# A nanobody against a bacterial DUF4258 domain-containing protein

The starting design is a nanobody whose three binding loops, CDR1 to CDR3, sit against an acidic patch of a bacterial DUF4258 domain-containing protein.

Target: MKLITKIRNYIKNGKYEVTEHADKEAQDDDVSISDIKNAILNGEIVKKYTHDPRGTRYKILGKTLDNQDLFVICKFNDIQEVKIITVFIKEEP

Starting binder: QVQLQESGGGLVQAGGSLRLSCAASGRTDSIRAMGWFRQAPGTEREFVAAITRRLGRTYYADSVKGRFTISIDKAKNTVYLQMNSLKPEDTAVYYCAAGKRARELDRADYWGQGTQVTVSS

The predicted pose of the binder on its target:
Amino acid sequence: MKLITKIRNYIKNGKYEVTEHADKEAQDDDVSISDIKNAILNGEIVKKYTHDPRGTRYKILGKTLDNQDLFVICKFNDIQEVKIITVFIKEEP
Amino acid sequence: QVQLQESGGGLVQAGGSLRLSCAASGRTDSIRAMGWFRQAPGTEREFVAAITRRLGRTYYADSVKGRFTISIDKAKNTVYLQMNSLKPEDTAVYYCAAGKRARELDRADYWGQGTQVTVSS
């Protein structure tokens, strides 16, 4: 099973948490929890951050419900569920 | 890049109502929040209300809660301020503002030229 498929399954089954930092960033960017979930469900892992002292992290690029590009940074927590750490709208140059 | 045009100001008796409009044109894709500020002579510009474009989250100054309602028509890129139960102290020039975050519109990149609202006693 591909890693992104594993992450999507956790999201579908409600086995995830959103950090206080990610929640605040979502509010600031006018992004809902539904937008974050949609971006994971339709997105792809575009970067892995290995050797991070906080553990391996994954950067997912996907779409909000109204088709804006959204980055989601996540990891697996100690109970092997998804932890959403950071979100932000992809800005155009 | 973005032009904001206010309309709907005027003279109204205390207790009356007025509806302000602010149409955005140009590169509006970068705007995620719009709102209203007001300034009476000899005072600092003060926050009135703001709304986010995607999810429609609203924010109000305490002095206008329950009397003013902000709304947005995303298809027209236009924000509205419905002002009810107007008081003489609501007399001011009302400015439209647009930017990335509703809580930071006091430092917004785009401002309208303002529309006068005068409430007579």

Numbering is sequential along each chain, not by an antibody scheme. In CDR2, Thr52, Arg54 and Leu55 surround target Asp30, a loop residue, while Arg57 meets Gln27 on a target helix. Binder Arg32, Arg101 and Arg103 form salt bridges with target Glu91, Asp29 and Asp28, respectively.

All structures and binding effects here are computed rather than measured. Each mutant is made from the current lead, initially the starting design, and compared with it.

## Serine in place of Arg54, lysine in place of Arg103

Arg54 hydrogen-bonds to target Asp30 and pairs with target Asp35 and Asp66; Arg103 pairs with target Asp28. In the prediction, this mutant seems to bind less strongly than the current lead. No reliable pose emerges. Losing Arg54's charge is a plausible cause, though the lysine may contribute.

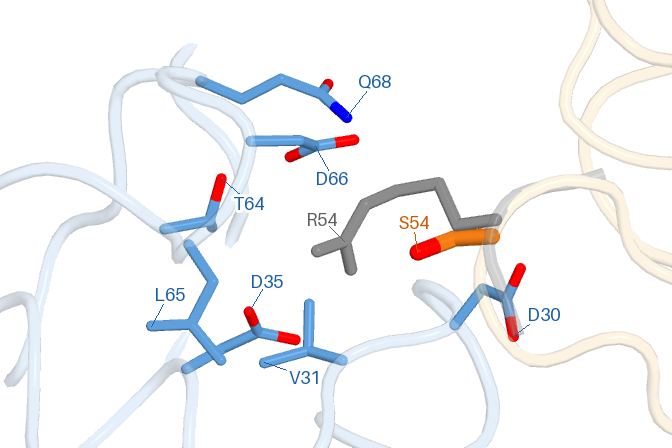
Serine (orange) in place of Arg54 (gray), overlaid on the earlier pose, with target Asp30, Asp35 and Asp66 (blue). The close-ups each come from a single predicted structure, whose polar contacts are dashed; some don't hold up in repeat predictions, and the text doesn't count them.

## Threonine in place of Arg57, lysine in place of Ala102

Arg57 lies against target Gln27 and hydrogen-bonds to its backbone; Ala102 has no steady partner. Together, the replacements are a predicted improvement for binding, and both are kept. The new residues only graze the target, but the pose shifts, and binder Arg32 leaves target Glu91 for the backbone of target Asp29 and Asp30. The benefit may therefore be indirect.

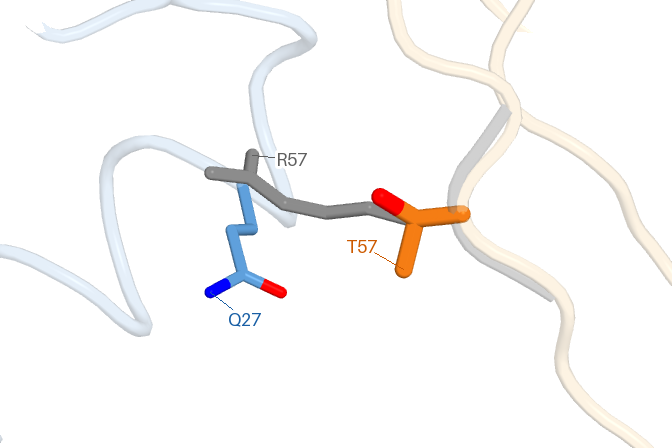
Threonine in place of Arg57 near target Gln27, with the old binder overlaid on the new pose.

## Arginine in place of Thr57, valines in place of Lys102 and Ala108

Thr57 and Lys102 brush target Gln27 and Asp28, respectively; Ala108 makes no lasting contact. Predicted affinity falls relative to the current lead. The mutant's placement is uncertain, so contacts cannot explain why.

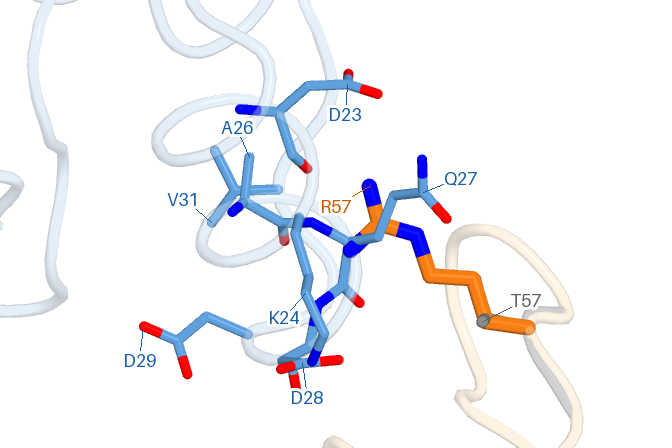
Arginine in place of Thr57, overlaid on the earlier pose near target Gln27.

## Tyrosine in place of Thr57, arginine in place of Lys100, aspartate in place of Arg103

Thr57 skims target Gln27, Lys100 skims target Glu92, and Arg103 now pairs with target Asp29. As modelled, this mutant appears to bind more strongly, and it becomes the current lead.

Tyr57 rests on target Gln27, while Arg100 and Arg101 gain salt bridges to target Glu91 and Glu25, respectively. These gains may outweigh the repulsion expected from placing Asp103 near target Glu25 and Asp28.

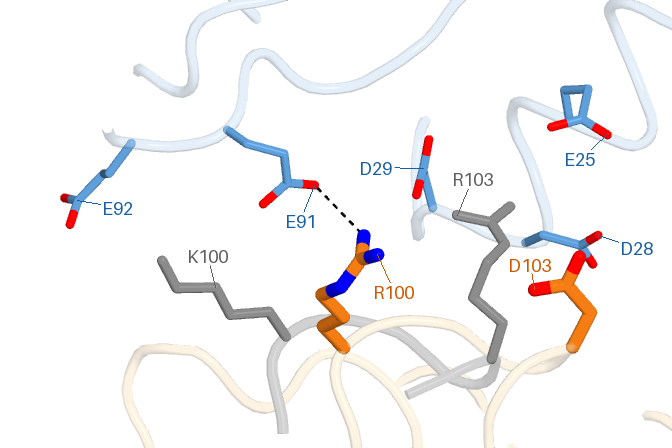
Aspartate in place of Arg103 and arginine in place of Lys100, with target Glu25, Asp28 and Glu91.

## Tyrosine in place of Arg53, histidine in place of Arg101

Arg53 bonds through its backbone to target Asp30; Arg101 bridges target Glu25, Asp28 and Asp29. The pair is a large predicted setback for binding, leaving no dependable pose. Histidine, shorter and mostly neutral, probably cannot satisfy that acidic cluster, although the tyrosine's effect is not separated.

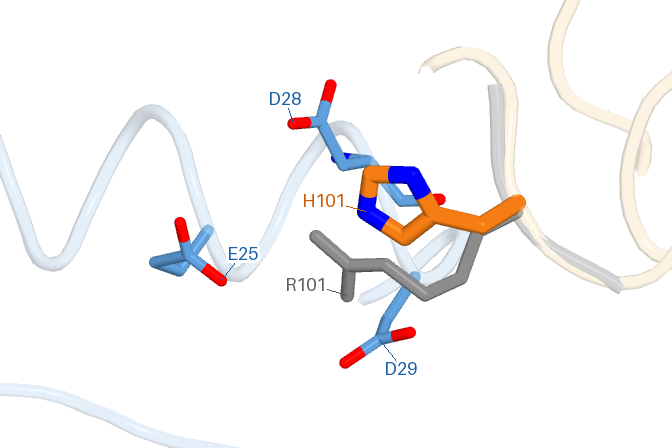
Histidine in place of Arg101, overlaid on the earlier pose near target Glu25, Asp28 and Asp29.

## Glutamate in place of Arg54, asparagine in place of Leu55

Arg54 pairs with target Asp35 and Asp66, Leu55 covers target Asp30, Val31 and Ser32, and both hydrogen-bond to that Asp30. Computed affinity falls steeply, and the pose is unresolved. Glutamate likely repels the aspartates, while polar asparagine offers less packing surface.

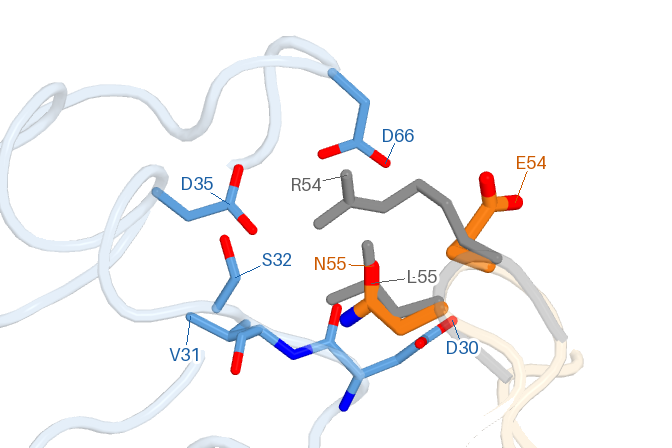
Glutamate in place of Arg54 and asparagine in place of Leu55, overlaid on the earlier pose near target Asp30, Asp35 and Asp66.

## Lysines in place of Leu55 and Arg101

Leu55 lines the target's Asp30 loop, and Arg101 engages target Glu25, Asp28 and Asp29. This mutant is predicted to bind far less strongly than the current lead. It has no trustworthy pose. Lysine keeps arginine's charge but lacks its broad hydrogen-bonding guanidinium group, and it mimics leucine poorly; either could matter.

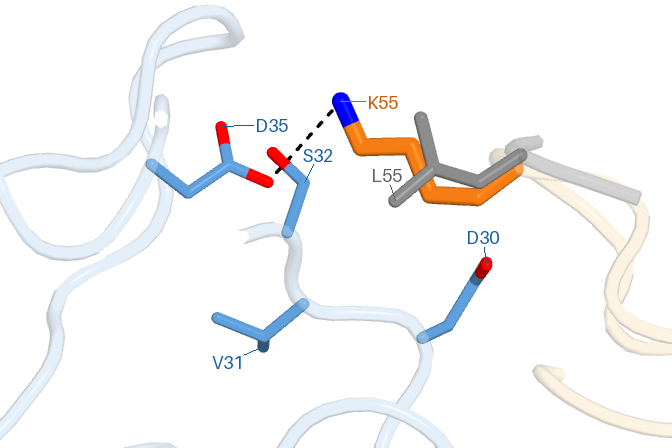
Lysine in place of Leu55, with target Asp30, Val31 and Ser32.

## Isoleucine in place of Arg53, phenylalanine in place of Tyr59

In CDR2, Arg53's backbone hydrogen-bonds to target Asp30, and Tyr59 hydrogen-bonds to target Asp28. These replacements improve modelled binding and are carried forward.

Ile53 retains the backbone bond, which needs no arginine side chain. Phe59 leans on target Gln27, and binder Arg32 regains bonds to target Asp29, Asp30 and Asp66. Ring packing may be worth more here than the hydroxyl's bond, but neither replacement is tested alone.

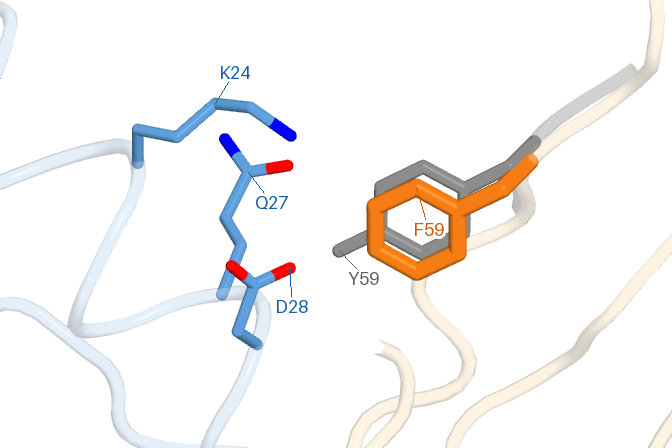
Phenylalanine in place of Tyr59, with target Lys24, Gln27 and Asp28.

## Arginine in place of Tyr57, tyrosine in place of Phe59

Both existing rings contact target Gln27, and Tyr57 also bonds to the backbone of target Val31. Predicted affinity drops sharply. Arg57 keeps both contacts and Tyr59 hydrogen-bonds to target Gln27, but binder Arg32 releases target Asp29, Asp30 and Asp66. That loss may be responsible, despite new salt bridges from CDR3.

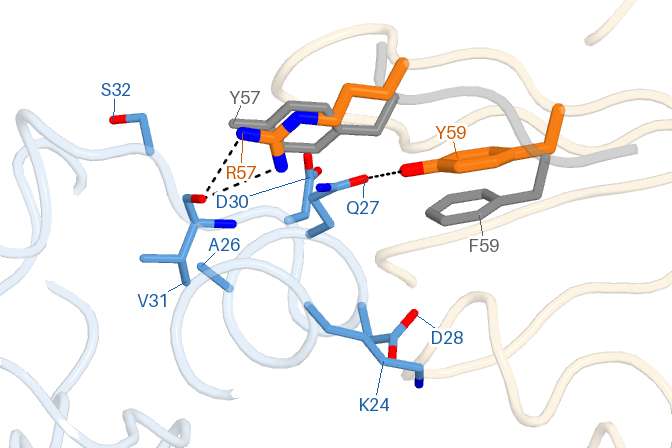
Arginine in place of Tyr57 and tyrosine in place of Phe59, with target Gln27 and Val31.

## Alanine in place of Lys102

Lys102 shares a backbone-to-backbone hydrogen bond with target Asp28. The mutant is predicted to bind more strongly and becomes the current lead. Alanine preserves that bond, suggesting the lysine side chain is dispensable. Binder Tyr57 loses its bond to target Val31, and the contacts do not explain the gain.

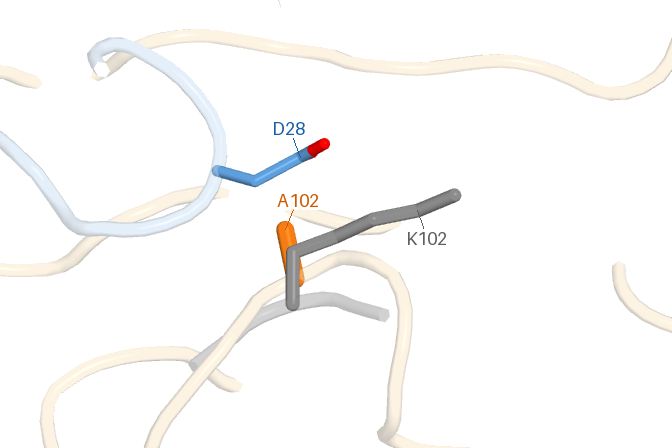
Alanine in place of Lys102, beside target Asp28.

## Tryptophan in place of Arg100, histidine in place of Arg101

Arg100 now only grazes target Asp28 and Glu91, whereas Arg101 holds target Glu25, Asp28 and Asp29. The change is a major setback for computed binding, with no settled pose. Histidine at 101 again accompanies a steep loss, pointing to the missing salt bridges, though tryptophan's bulk could also hurt.

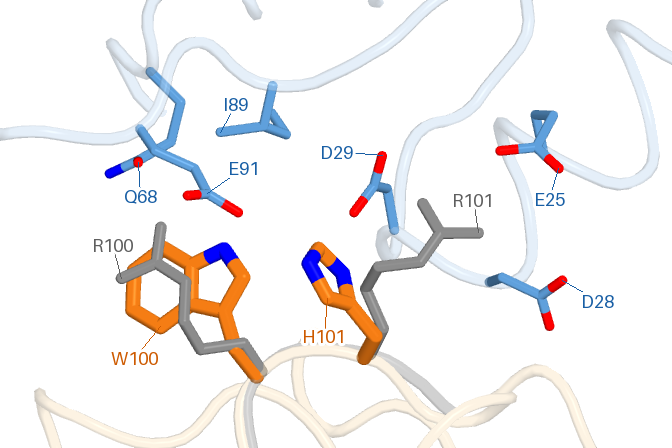
Tryptophan in place of Arg100 and histidine in place of Arg101, overlaid on the earlier pose near target Asp28, Asp29 and Glu91.

## Lysine in place of Thr52

Thr52 nestles against target Asp30 and hydrogen-bonds to it. Expected affinity falls far below the current lead's. Lys52 gains a salt bridge to target Asp28 but loses threonine's bond; binder Arg32 loses its bonds to the target backbone, and Arg101 lets go of target Glu25. The long side chain probably disturbs a close fit, despite its complementary charge.

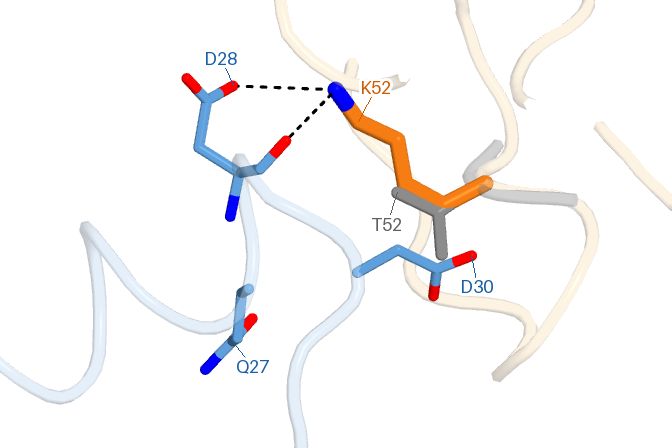
Lysine in place of Thr52, with target Gln27, Asp28 and Asp30.

## Aspartate in place of Tyr57, leucines in place of Phe59 and Arg100

Both rings rest on target Gln27, Phe59 also meets target Asp28, and Arg100 makes only glancing contacts. The modelled mutant seems to bind much less strongly and cannot be placed reliably. Removing both rings and adding negative charge near an acidic surface are plausible costs.

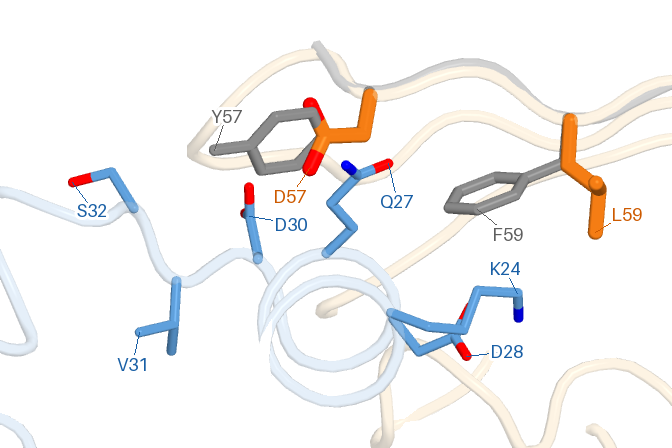
Aspartate in place of Tyr57 and leucine in place of Phe59, overlaid on the earlier pose near target Gln27 and Asp28.

## Arginines in place of Leu55 and Tyr57, tyrosine in place of Phe59

Leu55 covers target Asp30 through Ser32, and the rings cover target Gln27. This combination is a severe predicted setback, and no clear pose results. Extra positive charge apparently cannot substitute for well-fitted packing.

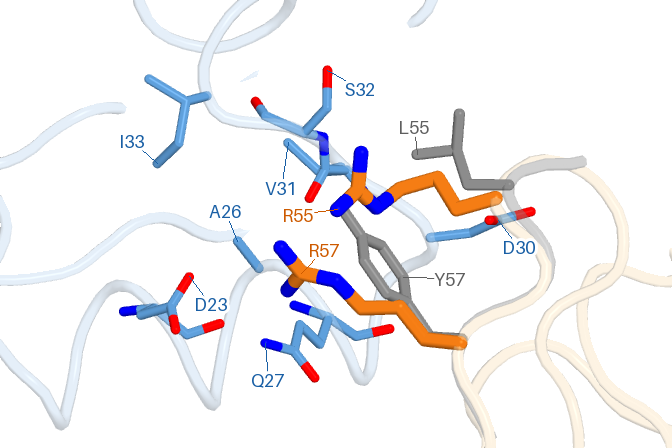
Arginines in place of Leu55 and Tyr57, overlaid on the earlier pose near target Gln27, Asp30 and Ser32.

## Isoleucine in place of Thr52, tryptophan in place of Phe59

Thr52 bonds to target Asp30; Phe59 lies against target Gln27 and Asp28. Computed affinity falls a long way, leaving the pose in doubt. Isoleucine lacks threonine's hydroxyl, and tryptophan may crowd the target helix; either could account for the loss.

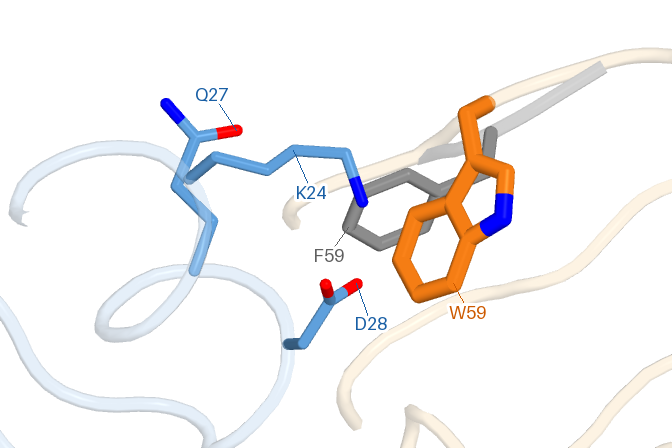
Tryptophan in place of Phe59, overlaid on the earlier pose near target Lys24, Gln27 and Asp28.

## Proline in place of Arg32, lysine in place of Arg54

Both arginines bond to the backbone of target Asp30 and pair with target Asp66. This mutant is expected to bind far more weakly than the current lead. No convincing pose is found. Proline cannot donate hydrogen bonds and may distort CDR1, while lysine may not span all of Arg54's partners.

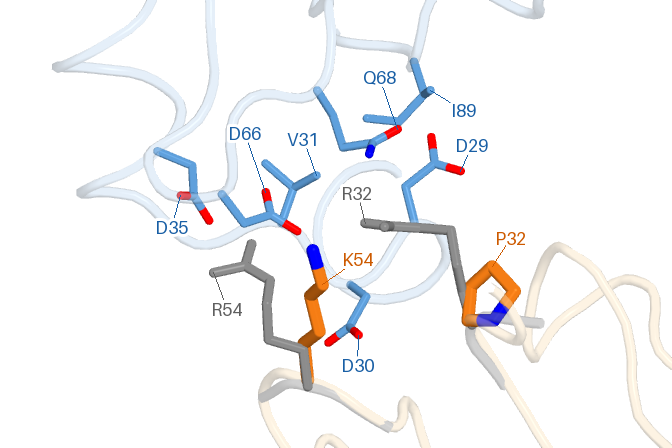
Proline in place of Arg32 and lysine in place of Arg54, overlaid on the earlier pose near target Asp30, Asp35 and Asp66.

## Tyrosine in place of Asp103

Asp103 touches target Asp28 and lies near target Glu25, all negatively charged. The replacement is a setback for predicted binding. Tyr103 still touches target Asp28, but binder Arg101 loses its bridges to target Glu25 and Asp28. Aspartate may help orient Arg101, or the ring may displace it.

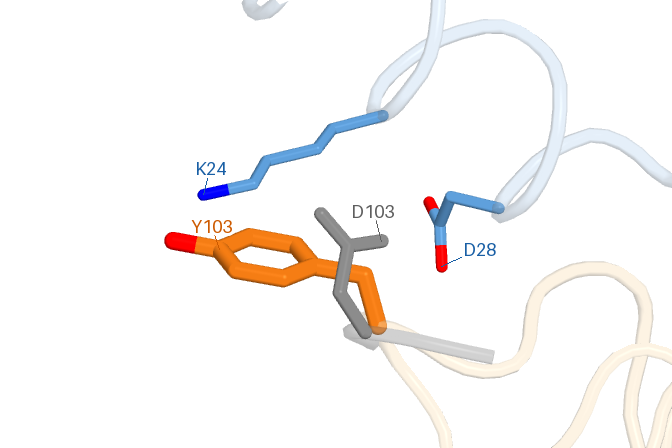
Tyrosine in place of Asp103, with target Lys24 and Asp28.

## The resulting design and what the predictions favor

The best design overall is the mutant that restores Ala102. It differs from the start by carrying Ile53, Tyr57, Phe59, Arg100 and Asp103. Its predicted binding is far better, with moderate confidence in the modelled interface.

Final binder: QVQLQESGGGLVQAGGSLRLSCAASGRTDSIRAMGWFRQAPGTEREFVAAITIRLGYTFYADSVKGRFTISIDKAKNTVYLQMNSLKPEDTAVYYCAAGRRADELDRADYWGQGTQVTVSS

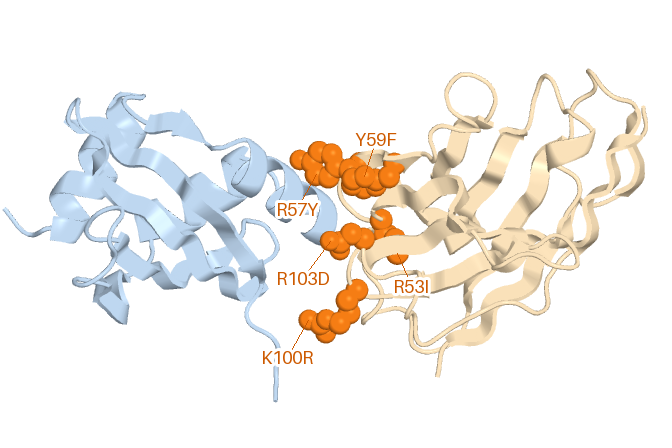
The final complex, with the target pale blue, the binder pale orange and side chains that differ from the start as orange spheres.

The predictions favor a binder that encloses target Asp30 with small, hydroxyl-bearing Thr52, nonpolar Leu55, and arginines at 32 and 54 that also reach target Asp66. Along the target helix, they favor aromatic Tyr57 and Phe59 against target Gln27, and Arg101 among target Glu25, Asp28 and Asp29, followed by small Ala102 and by Asp103. Only positions 52, 102 and 103 are tested singly; the other preferences are inferred from combined replacements and contacts.

They disfavor bulk at 52, tyrosine at 103, and combinations that remove the anchoring arginines or put charged or polar side chains in place of Leu55, or charged ones in place of Tyr57. Acidic as this patch is, positive charge appears to help only where the side chain also fits.